# Nanobody substitutions against the MPN domain of Rpic_2712

The target is the MPN domain of UPF0758 protein Rpic_2712 from Ralstonia pickettii: TFESAQSVKDFLRLTLGHRPHEVFACFFLDVRHRLIAWEELFRGTLTEARVYPREIAKRALHHNAAAVILAHNHPTGNTEPSESDVILTRELCRALAMLDVIVLDHMIVGRNHVYGFLEHGKM

The starting nanobody, numbered sequentially rather than by an antibody scheme, is: DVQLQASGGGSVQAGGSLRLSCVASQNLSKLVEMGWYRQVPGSQRERVALIRQYVPIYAGSVEGRFTISRDNAKNSIYLQMNNLKPEDSAVYYCRAVNWSEYWGQGTQVTVSS

The two are predicted to dock like this:
Amino acid sequence: TFESAQSVKDFLRLTLGHRPHEVFACFFLDVRHRLIAWEELFRGTLTEARVYPREIAKRALHHNAAAVILAHNHPTGNTEPSESDVILTRELCRALAMLDVIVLDHMIVGRNHVYGFLEHGKM
Amino acid sequence: DVQLQASGGGSVQAGGSLRLSCVASQNLSKLVEMGWYRQVPGSQRERVALIRQYVPIYAGSVEGRFTISRDNAKNSIYLQMNNLKPEDSAVYYCRAVNWSEYWGQGTQVTVSS
Repeated sequence: TFESAQSVKDFLRLTLGHRPHEVFACFFLDVRHRLIAWEELFRGTLTEARVYPREIAKRALHHNAAAVILAHNHPTGNTEPSESDVILTRELCRALAMLDVIVLDHMIVGRNHVYGFLEHGKM
Repeated sequence: DVQLQASGGGSVQAGGSLRLSCVASQNLSKLVEMGWYRQVPGSQRERVALIRQYVPIYAGSVEGRFTISRDNAKNSIYLQMNNLKPEDSAVYYCRAVNWSEYWGQGTQVTVSS
């Protein structure tokens, strides 16, 4: 059960931190932020064409999620978000808000660090 | 912890207007949602209006009469309440969400006939 941003970061570092390719994944959470499901949604080179808000929305509705946490790794180990990461995150927040689903955070996973969008005011 | 300070309540005759303010102790960009709920004695708090990221969401009973807005520079949200009705009388609470949920102290709104 995830009760803090740090516990999610610890999980992600162990799960995605050493992957040789980019992986985009989501945690689907209930109203109390308890984990319902964890899914790896996309593998390989991330592009806007491959991370569609409608596909994430479909999975969130499938799980009856109240909230999601977005995550992806940078195989290079650099955790700094790109402009594309910021734009995608905002588009996802907007799309999911219309479905009454909160994007609680977006985590970028490097080798030894995890960057949280919310704590850096990037949401 | 996020602290929220709500203000702007008061008494007004039906048809009047009030503007509520809520100041957060954190940059609003570090919150995923802020908004207003209200409660009459003996009832549960009900949603009035909120901004989820940049999307305003209104209860049907206030849509068209109330407007929620935010000012990131002042770490504040506002609720402009126009054409007030006696059934809008309640204690209004500001709520904010990040990984946790935070509530401000209530501010009383009283609308007389």

All structures and effects on binding reported here come from computation, not measurement.

## Round 1

Ser29Phe, Arg52Lys, Val55Thr and Asn98Glu together are predicted to weaken binding greatly. No reliable complex emerges, so the starting design remains the reference. In that design, Arg52 of CDR2 lies against target Ala97 and Ile102 and forms a salt bridge with target Asp100. Lysine keeps the charge with less reach, but its effect cannot be separated from the others.

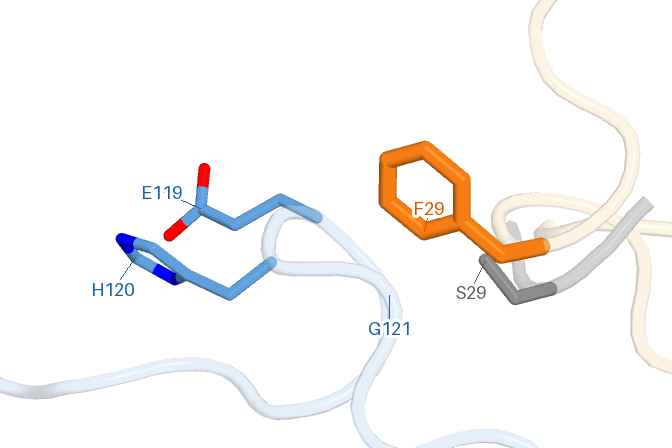
Ser29Phe, overlaid on the earlier pose, near target Glu119, His120 and Gly121, with the old side chain gray, the new one orange and the target blue. Each close-up shows one of several predicted models, with close polar atoms joined by dashes; the text follows the consensus of the predictions, so the two can differ.

## Round 2

Ser29Asn, Leu31Met, Arg52His and Asn98Lys are expected to hurt severely. The binding mode is again uncertain. Histidine is short and mostly neutral, so it probably cannot replace arginine's salt bridge to target Asp100.

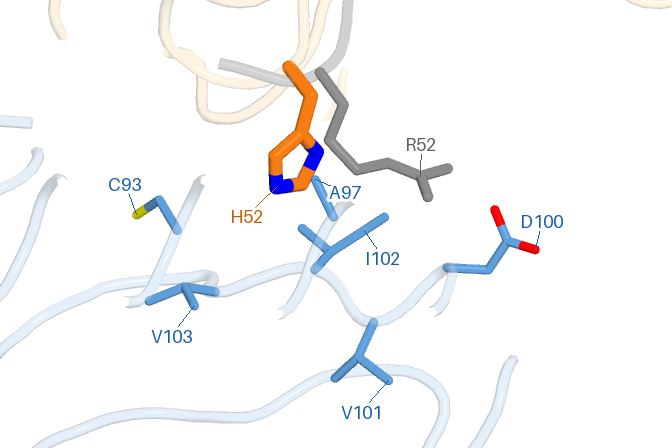
Arg52His near target Ala97, Asp100 and Ile102.

## Round 3

Gln53Asn, in CDR2, is predicted to strengthen binding. Asn53 keeps the contact with target Cys93 and adds a hydrogen bond to the backbone of target Val103, probably because the shorter side chain positions its amide better. Elsewhere, binder Lys30 bonds to the target Glu119 backbone, Val32 reaches target Met123, and Trp99 loses target Leu104. This variant becomes the reference.

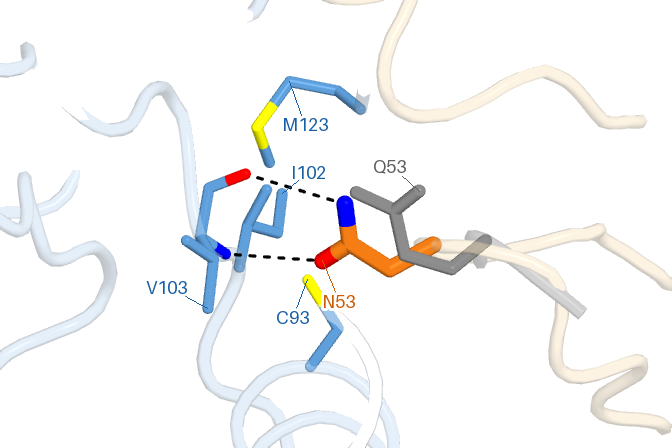
Gln53Asn with target Cys93, Ile102, Val103 and Met123.

## Round 4

The combination of Lys30Ser, Arg52Asp, Ile57Leu and Ser100Asn is predicted to be highly damaging. It yields no dependable placement of the binder. Aspartate at 52 would face target Asp100 with a like charge, a plausible source of repulsion.

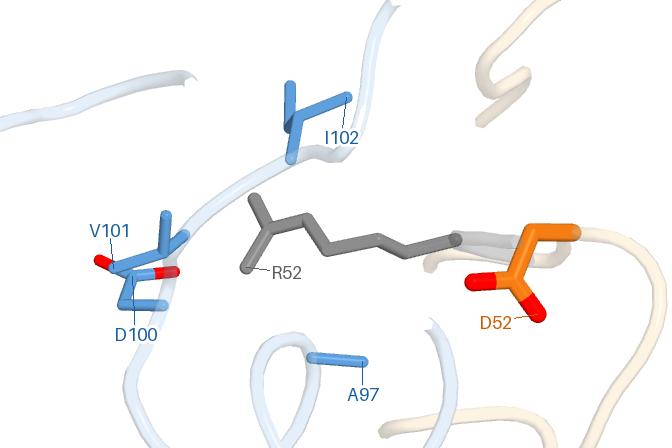
Arg52Asp, overlaid on the earlier pose, near target Ala97, Asp100 and Ile102.

## Round 5

With Leu31Phe and Trp99Tyr, the nanobody is predicted to bind more tightly. Phe31 in CDR1 only grazes target Leu118, as leucine did. In CDR3, Tyr99 trades target Val8 and Met107 for Glu3 and Leu118, while keeping hydrogen bonds to target Asp105 and the His33 backbone. A smaller ring with a hydroxyl may suit this partly polar pocket, although neither substitution is tested alone. Both enter the reference.

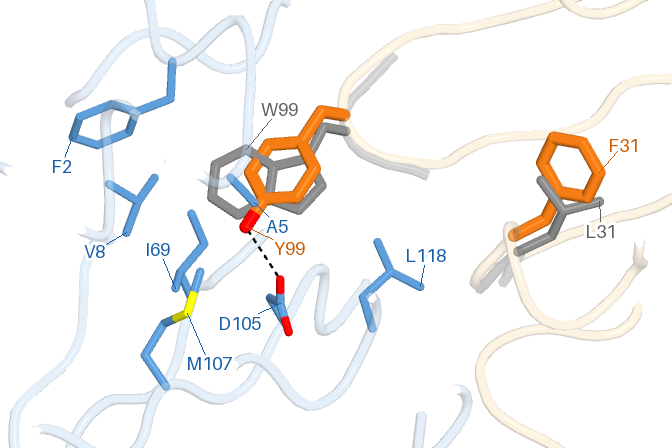
Trp99Tyr and Leu31Phe with target Ala5, Val8, Ile69, Asp105 and Leu118.

## Round 6

Lys30Asn, Asn53Ile, Val55Tyr and Asn98Ser are predicted to weaken binding sharply. Isoleucine cannot make asparagine's side-chain hydrogen bond, and it leaves target Cys93 and Val103 for Met123. Tyr55 keeps target Arg94 but loses Ala97, and binder Arg52 loses target Ile102. A disturbed CDR2 is the likely cause, since positions 30 and 98 remain peripheral.

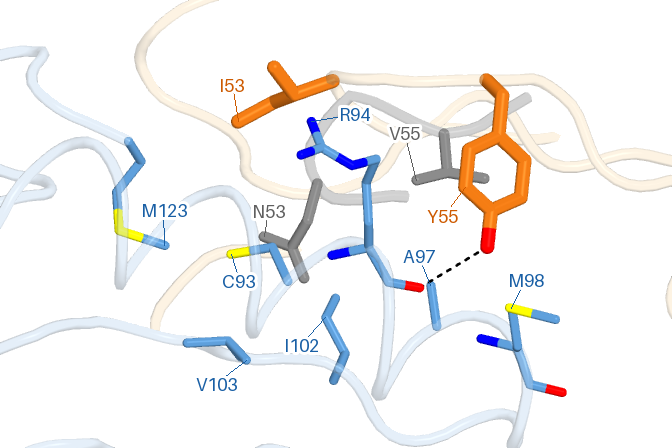
Val55Tyr and Asn53Ile with target Cys93, Arg94, Ala97, Val103 and Met123.

## Round 7

Ser29Tyr, Lys30Gly, Tyr99Trp and Ser100Asn are expected to hurt considerably. Tyr29 rests against target Gly121, but Trp99 lacks tyrosine's hydrogen bonds to target His33 and Asp105. Tryptophan made both in the starting design, so their loss may depend on the surrounding substitutions.

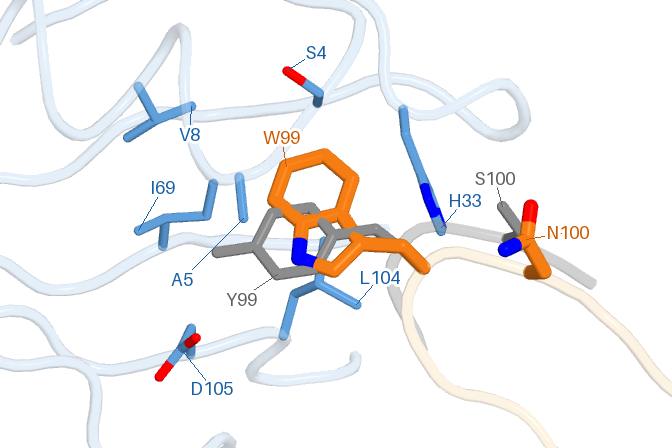
Tyr99Trp and Ser100Asn with target Val8, His33, Ile69, Leu104 and Asp105.

## Round 8

Ser100Gly is predicted to be tolerated, with essentially no change. Neither residue at this CDR3 position makes a lasting contact with the target. The reference keeps serine.

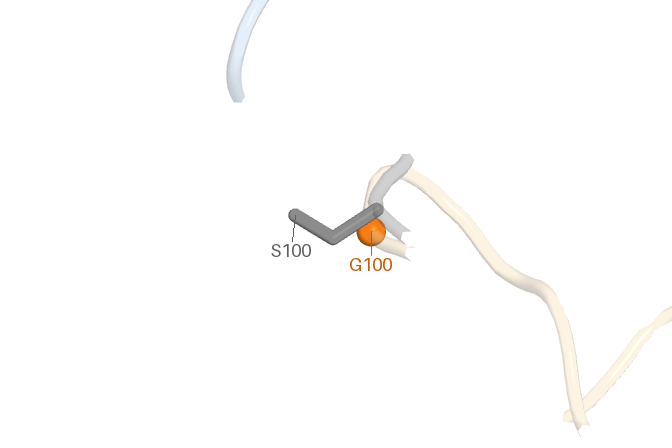
Ser100Gly, with no target residue close enough to be drawn.

## Round 9

Ile57Leu is expected to leave binding about the same. Isoleucine brushes target Ala97, and leucine brushes both Ala97 and Met98, apparently too lightly to matter. The reference is unchanged.

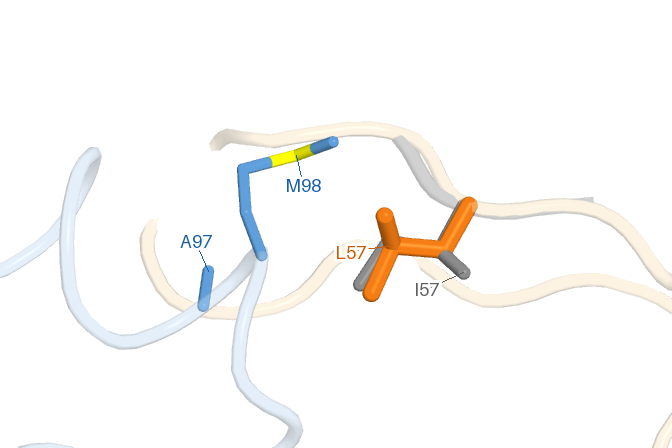
Ile57Leu beside target Ala97 and Met98.

## Round 10

Arg52His with Tyr99Leu is predicted to be very damaging. The model cannot settle on a complex. The pair removes both the charged group facing target Asp100 and the aromatic ring among target Ala5, Ile69 and Asp105, and either loss could contribute.

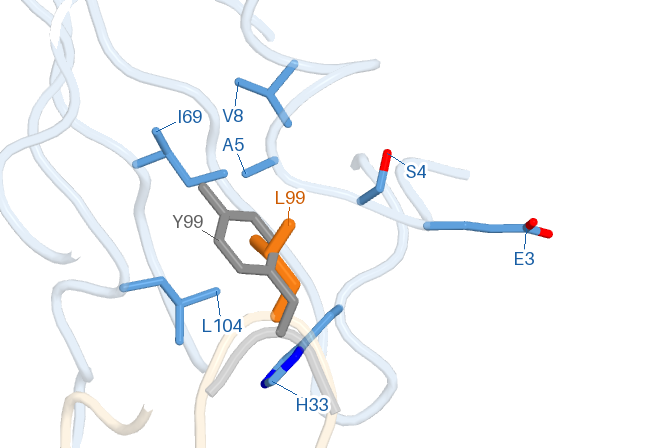
Tyr99Leu near target Ala5, Val8, His33 and Ile69.

## Round 11

Asn53Lys alone is predicted to weaken binding greatly. Lys53 abandons target Cys93 and Val103, bonds to the target Gly121 backbone and touches Met123. Its positive charge now lies near target Arg90, and binder Arg52 loses its salt bridge. A long cation therefore appears to disrupt both its own site and its neighbour's.

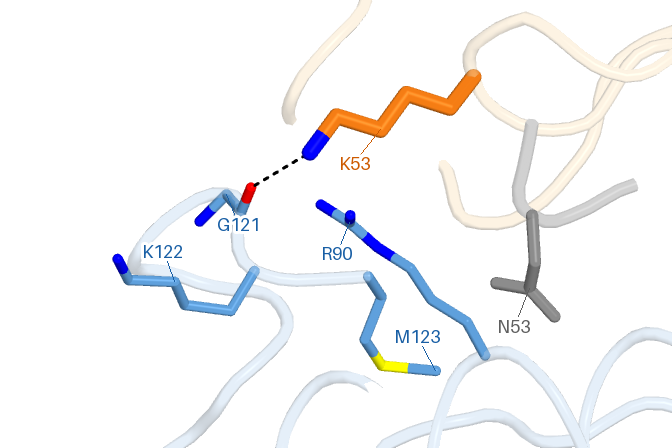
Asn53Lys, with the old binder overlaid on the new pose, near target Arg90, Gly121 and Met123.

## Round 12

The Arg52Asn variant is predicted to bind more weakly. A hydrogen bond to the target Cys93 backbone replaces the salt bridge and the packing against target Ala97 and Ile102. Binder Asn53 also moves from target Cys93 and Val103 to Met123, and Val55 loses target Ala97. This single substitution suggests that arginine holds the rest of CDR2 in place.

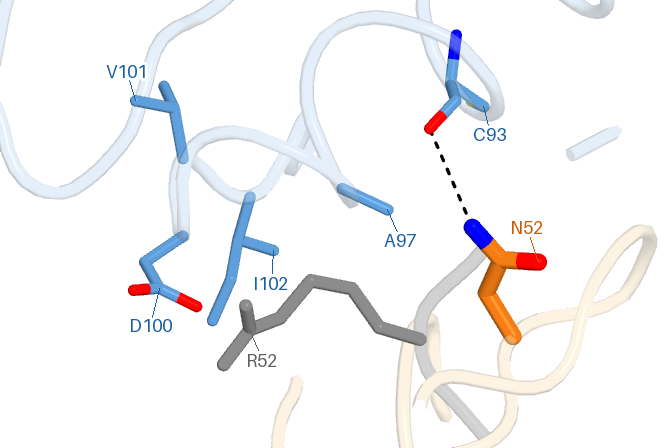
Arg52Asn with target Cys93, Ala97, Asp100 and Ile102.

## Round 13

Phe31Trp, Val32Glu, Val55Tyr and Ile57Trp are expected to hurt badly. The nanobody adopts a different pose, with Tyr55 at target Ala5 and Asp105, and Trp57 against target Leu118 and Glu119. Val32 had covered target Ile102, Leu104 and Met123, a nonpolar patch probably ill suited to glutamate.

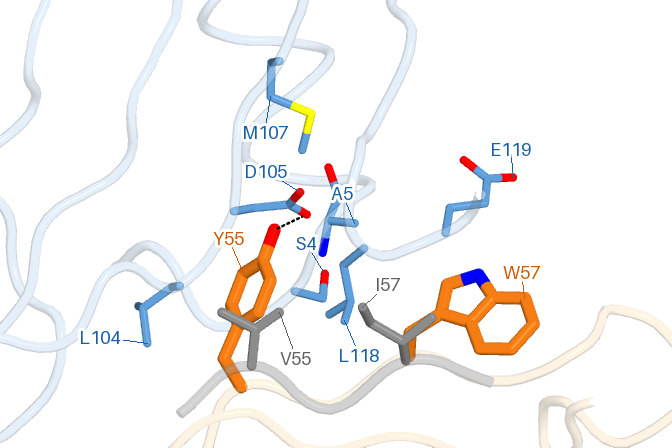
Val55Tyr and Ile57Trp, with the old binder overlaid on the new pose, near target Ala5, Asp105, Leu118 and Glu119.

## Round 14

Pro56Glu, Tyr99Trp, Ser100Gly and Glu101Gly are predicted to weaken binding. Trp99 keeps the hydrogen bond to the target His33 backbone but loses the one to Asp105. The other substituted positions make no stable target contact before or after, which points to position 99 without excluding changes in loop shape.

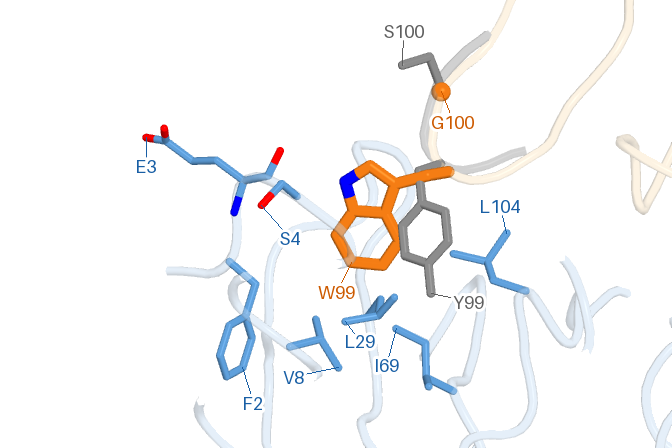
Tyr99Trp and Ser100Gly with target Ser4, Val8, Ile69 and Leu104.

## Round 15

Lys30Arg, Val32Ala, Arg52Gly and Tyr54Met are predicted to be strongly damaging. Gly52 loses all of arginine's contacts, and Ala32 retains only target Leu104. Met54 touches target Arg94, giving up tyrosine's hydrogen bonds to the target Lys122 and Met123 backbone. As in round 12, binder Asn53 drifts from target Val103 to Met123, consistent with a stabilizing role for Arg52.

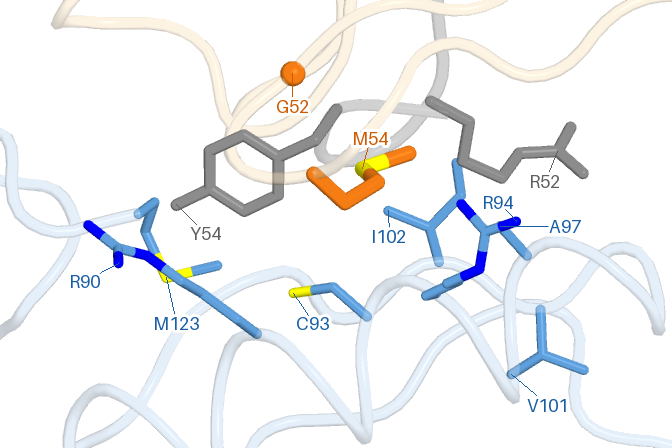
Tyr54Met and Arg52Gly with target Arg90, Arg94, Ala97, Ile102 and Met123.

## Round 16

Ser29Asn, Val32Pro, Tyr54Gly and Ile57Leu together are predicted to be advantageous. Asn29 settles against target Gly121, and Pro32 keeps target Leu104 while exchanging Ile102 and Met123 for Leu118. Leu57 stays peripheral, and Gly54 loses all of tyrosine's contacts, so the contacts do not readily explain the gain. Proline may stiffen CDR1, and glycine may let CDR2 turn more easily. All four are carried into the reference.

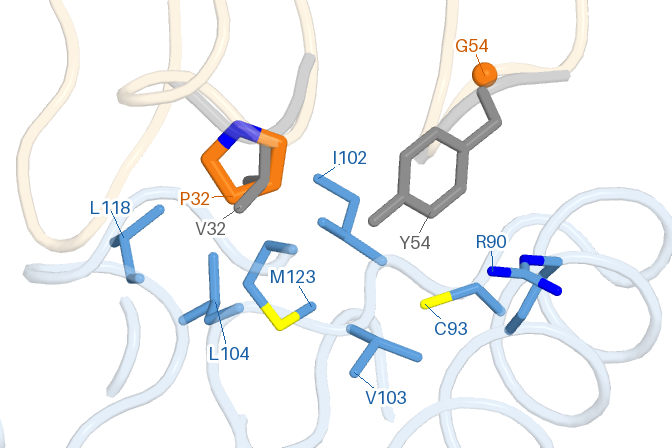
Val32Pro and Tyr54Gly with target Arg90, Cys93, Leu104, Leu118 and Met123.

## Round 17

With Asn53Val and Leu57Val, the nanobody is predicted to bind much more weakly. Val53 still touches target Cys93 but loses the packing and hydrogen bond with target Val103, and binder Arg52 loses a hydrogen bond to the target Ala97 backbone. Val57 gives up only faint contacts, making the missing amide at 53 the likelier cause.

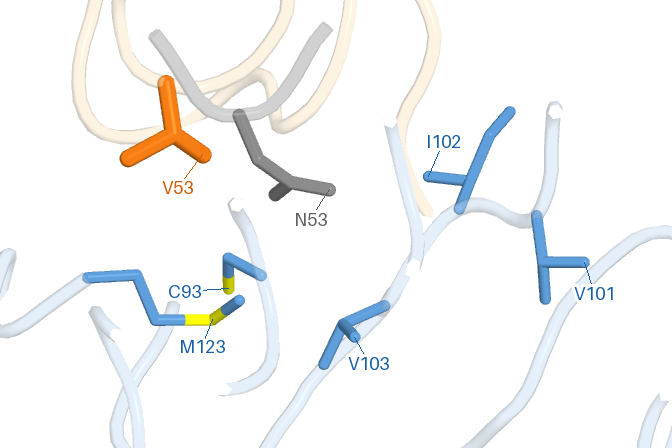
Asn53Val with target Cys93, Ile102 and Val103.

## Round 18

Pro32Ile, Arg52Leu, Tyr99His and Ser100Lys are expected to hurt greatly. No credible binding mode remains. Leucine cannot form a salt bridge with target Asp100, and histidine may be too small for tyrosine's pocket.

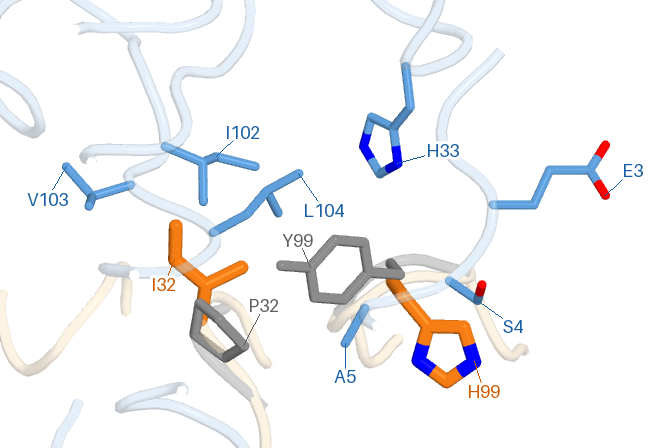
Tyr99His and Pro32Ile, overlaid on the earlier pose, near target Ala5, His33, Ile102 and Leu104.

## Round 19

Arg52Ser, Val55Phe, Asn98Ser and Tyr99Glu are predicted to weaken binding severely. The complex cannot be modelled with confidence. Serine removes the charge facing target Asp100, while glutamate would bring a negative charge close to target Asp105, and both are plausible liabilities.

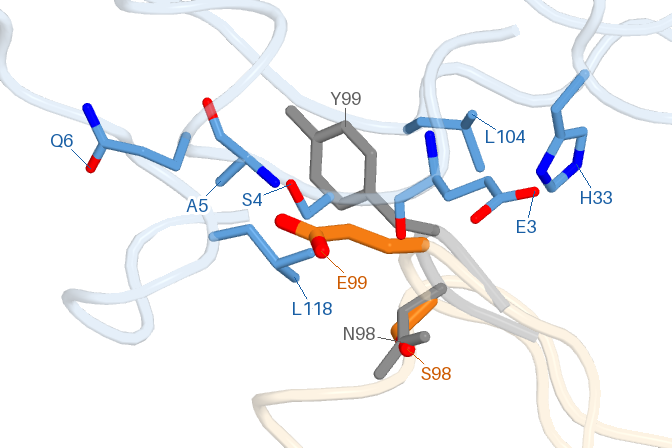
Tyr99Glu and Asn98Ser, overlaid on the earlier pose, near target Ser4, Ala5, His33 and Leu118.

## Final design and target preferences

The best design is the round 16 variant, which carries Ser29Asn, Leu31Phe, Val32Pro, Gln53Asn, Tyr54Gly, Ile57Leu and Trp99Tyr. Its interface is modelled with confidence, and it is predicted to bind far more tightly than the starting nanobody.

Its sequence is: DVQLQASGGGSVQAGGSLRLSCVASQNLNKFPEMGWYRQVPGSQRERVALIRNGVPLYAGSVEGRFTISRDNAKNSIYLQMNNLKPEDSAVYYCRAVNYSEYWGQGTQVTVSS

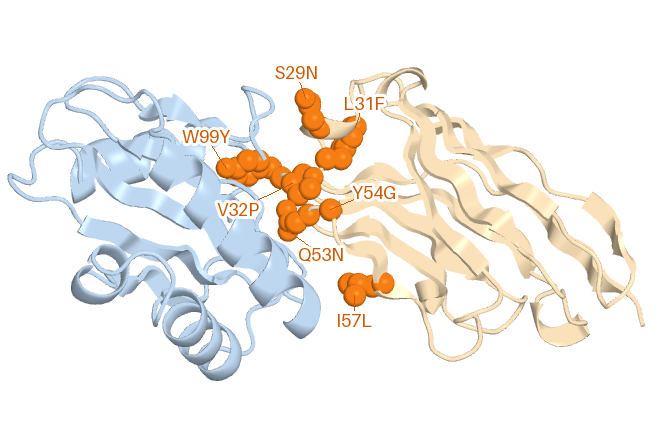
The final complex, with the target pale blue, the binder pale orange and side chains that differ from the start as orange spheres.

The predictions favor an interface carried by binder positions 52, 53 and 99. Arginine at 52 packs against target Ala97 and Ile102 and pairs with target Asp100, as does framework Arg47. Every variant lacking Arg52 fares worse, although only asparagine is tested alone. At 53, the short amide of asparagine suits the target Val103 backbone. At 99, an aromatic residue, tyrosine in the best design, lies among target Ser4, Ala5, Val8, Ile69 and Leu118 and hydrogen-bonds to Asp105 and the His33 backbone.

Compact nonpolar residues appear to support this core, with Pro32 against target Leu104 and Leu118, and Val55 against target Arg94 and Ala97. Leucine at binder 57 and glycine at binder 100 make little difference, and position 54 needs no target contact in the final design.

The predictions most clearly disfavor replacing Arg52 or placing lysine at 53. On weaker evidence from combined substitutions, they also disfavor branched nonpolar residues at 53, glutamate at 32, bulky rings at 55, and leucine, histidine or glutamate at 99.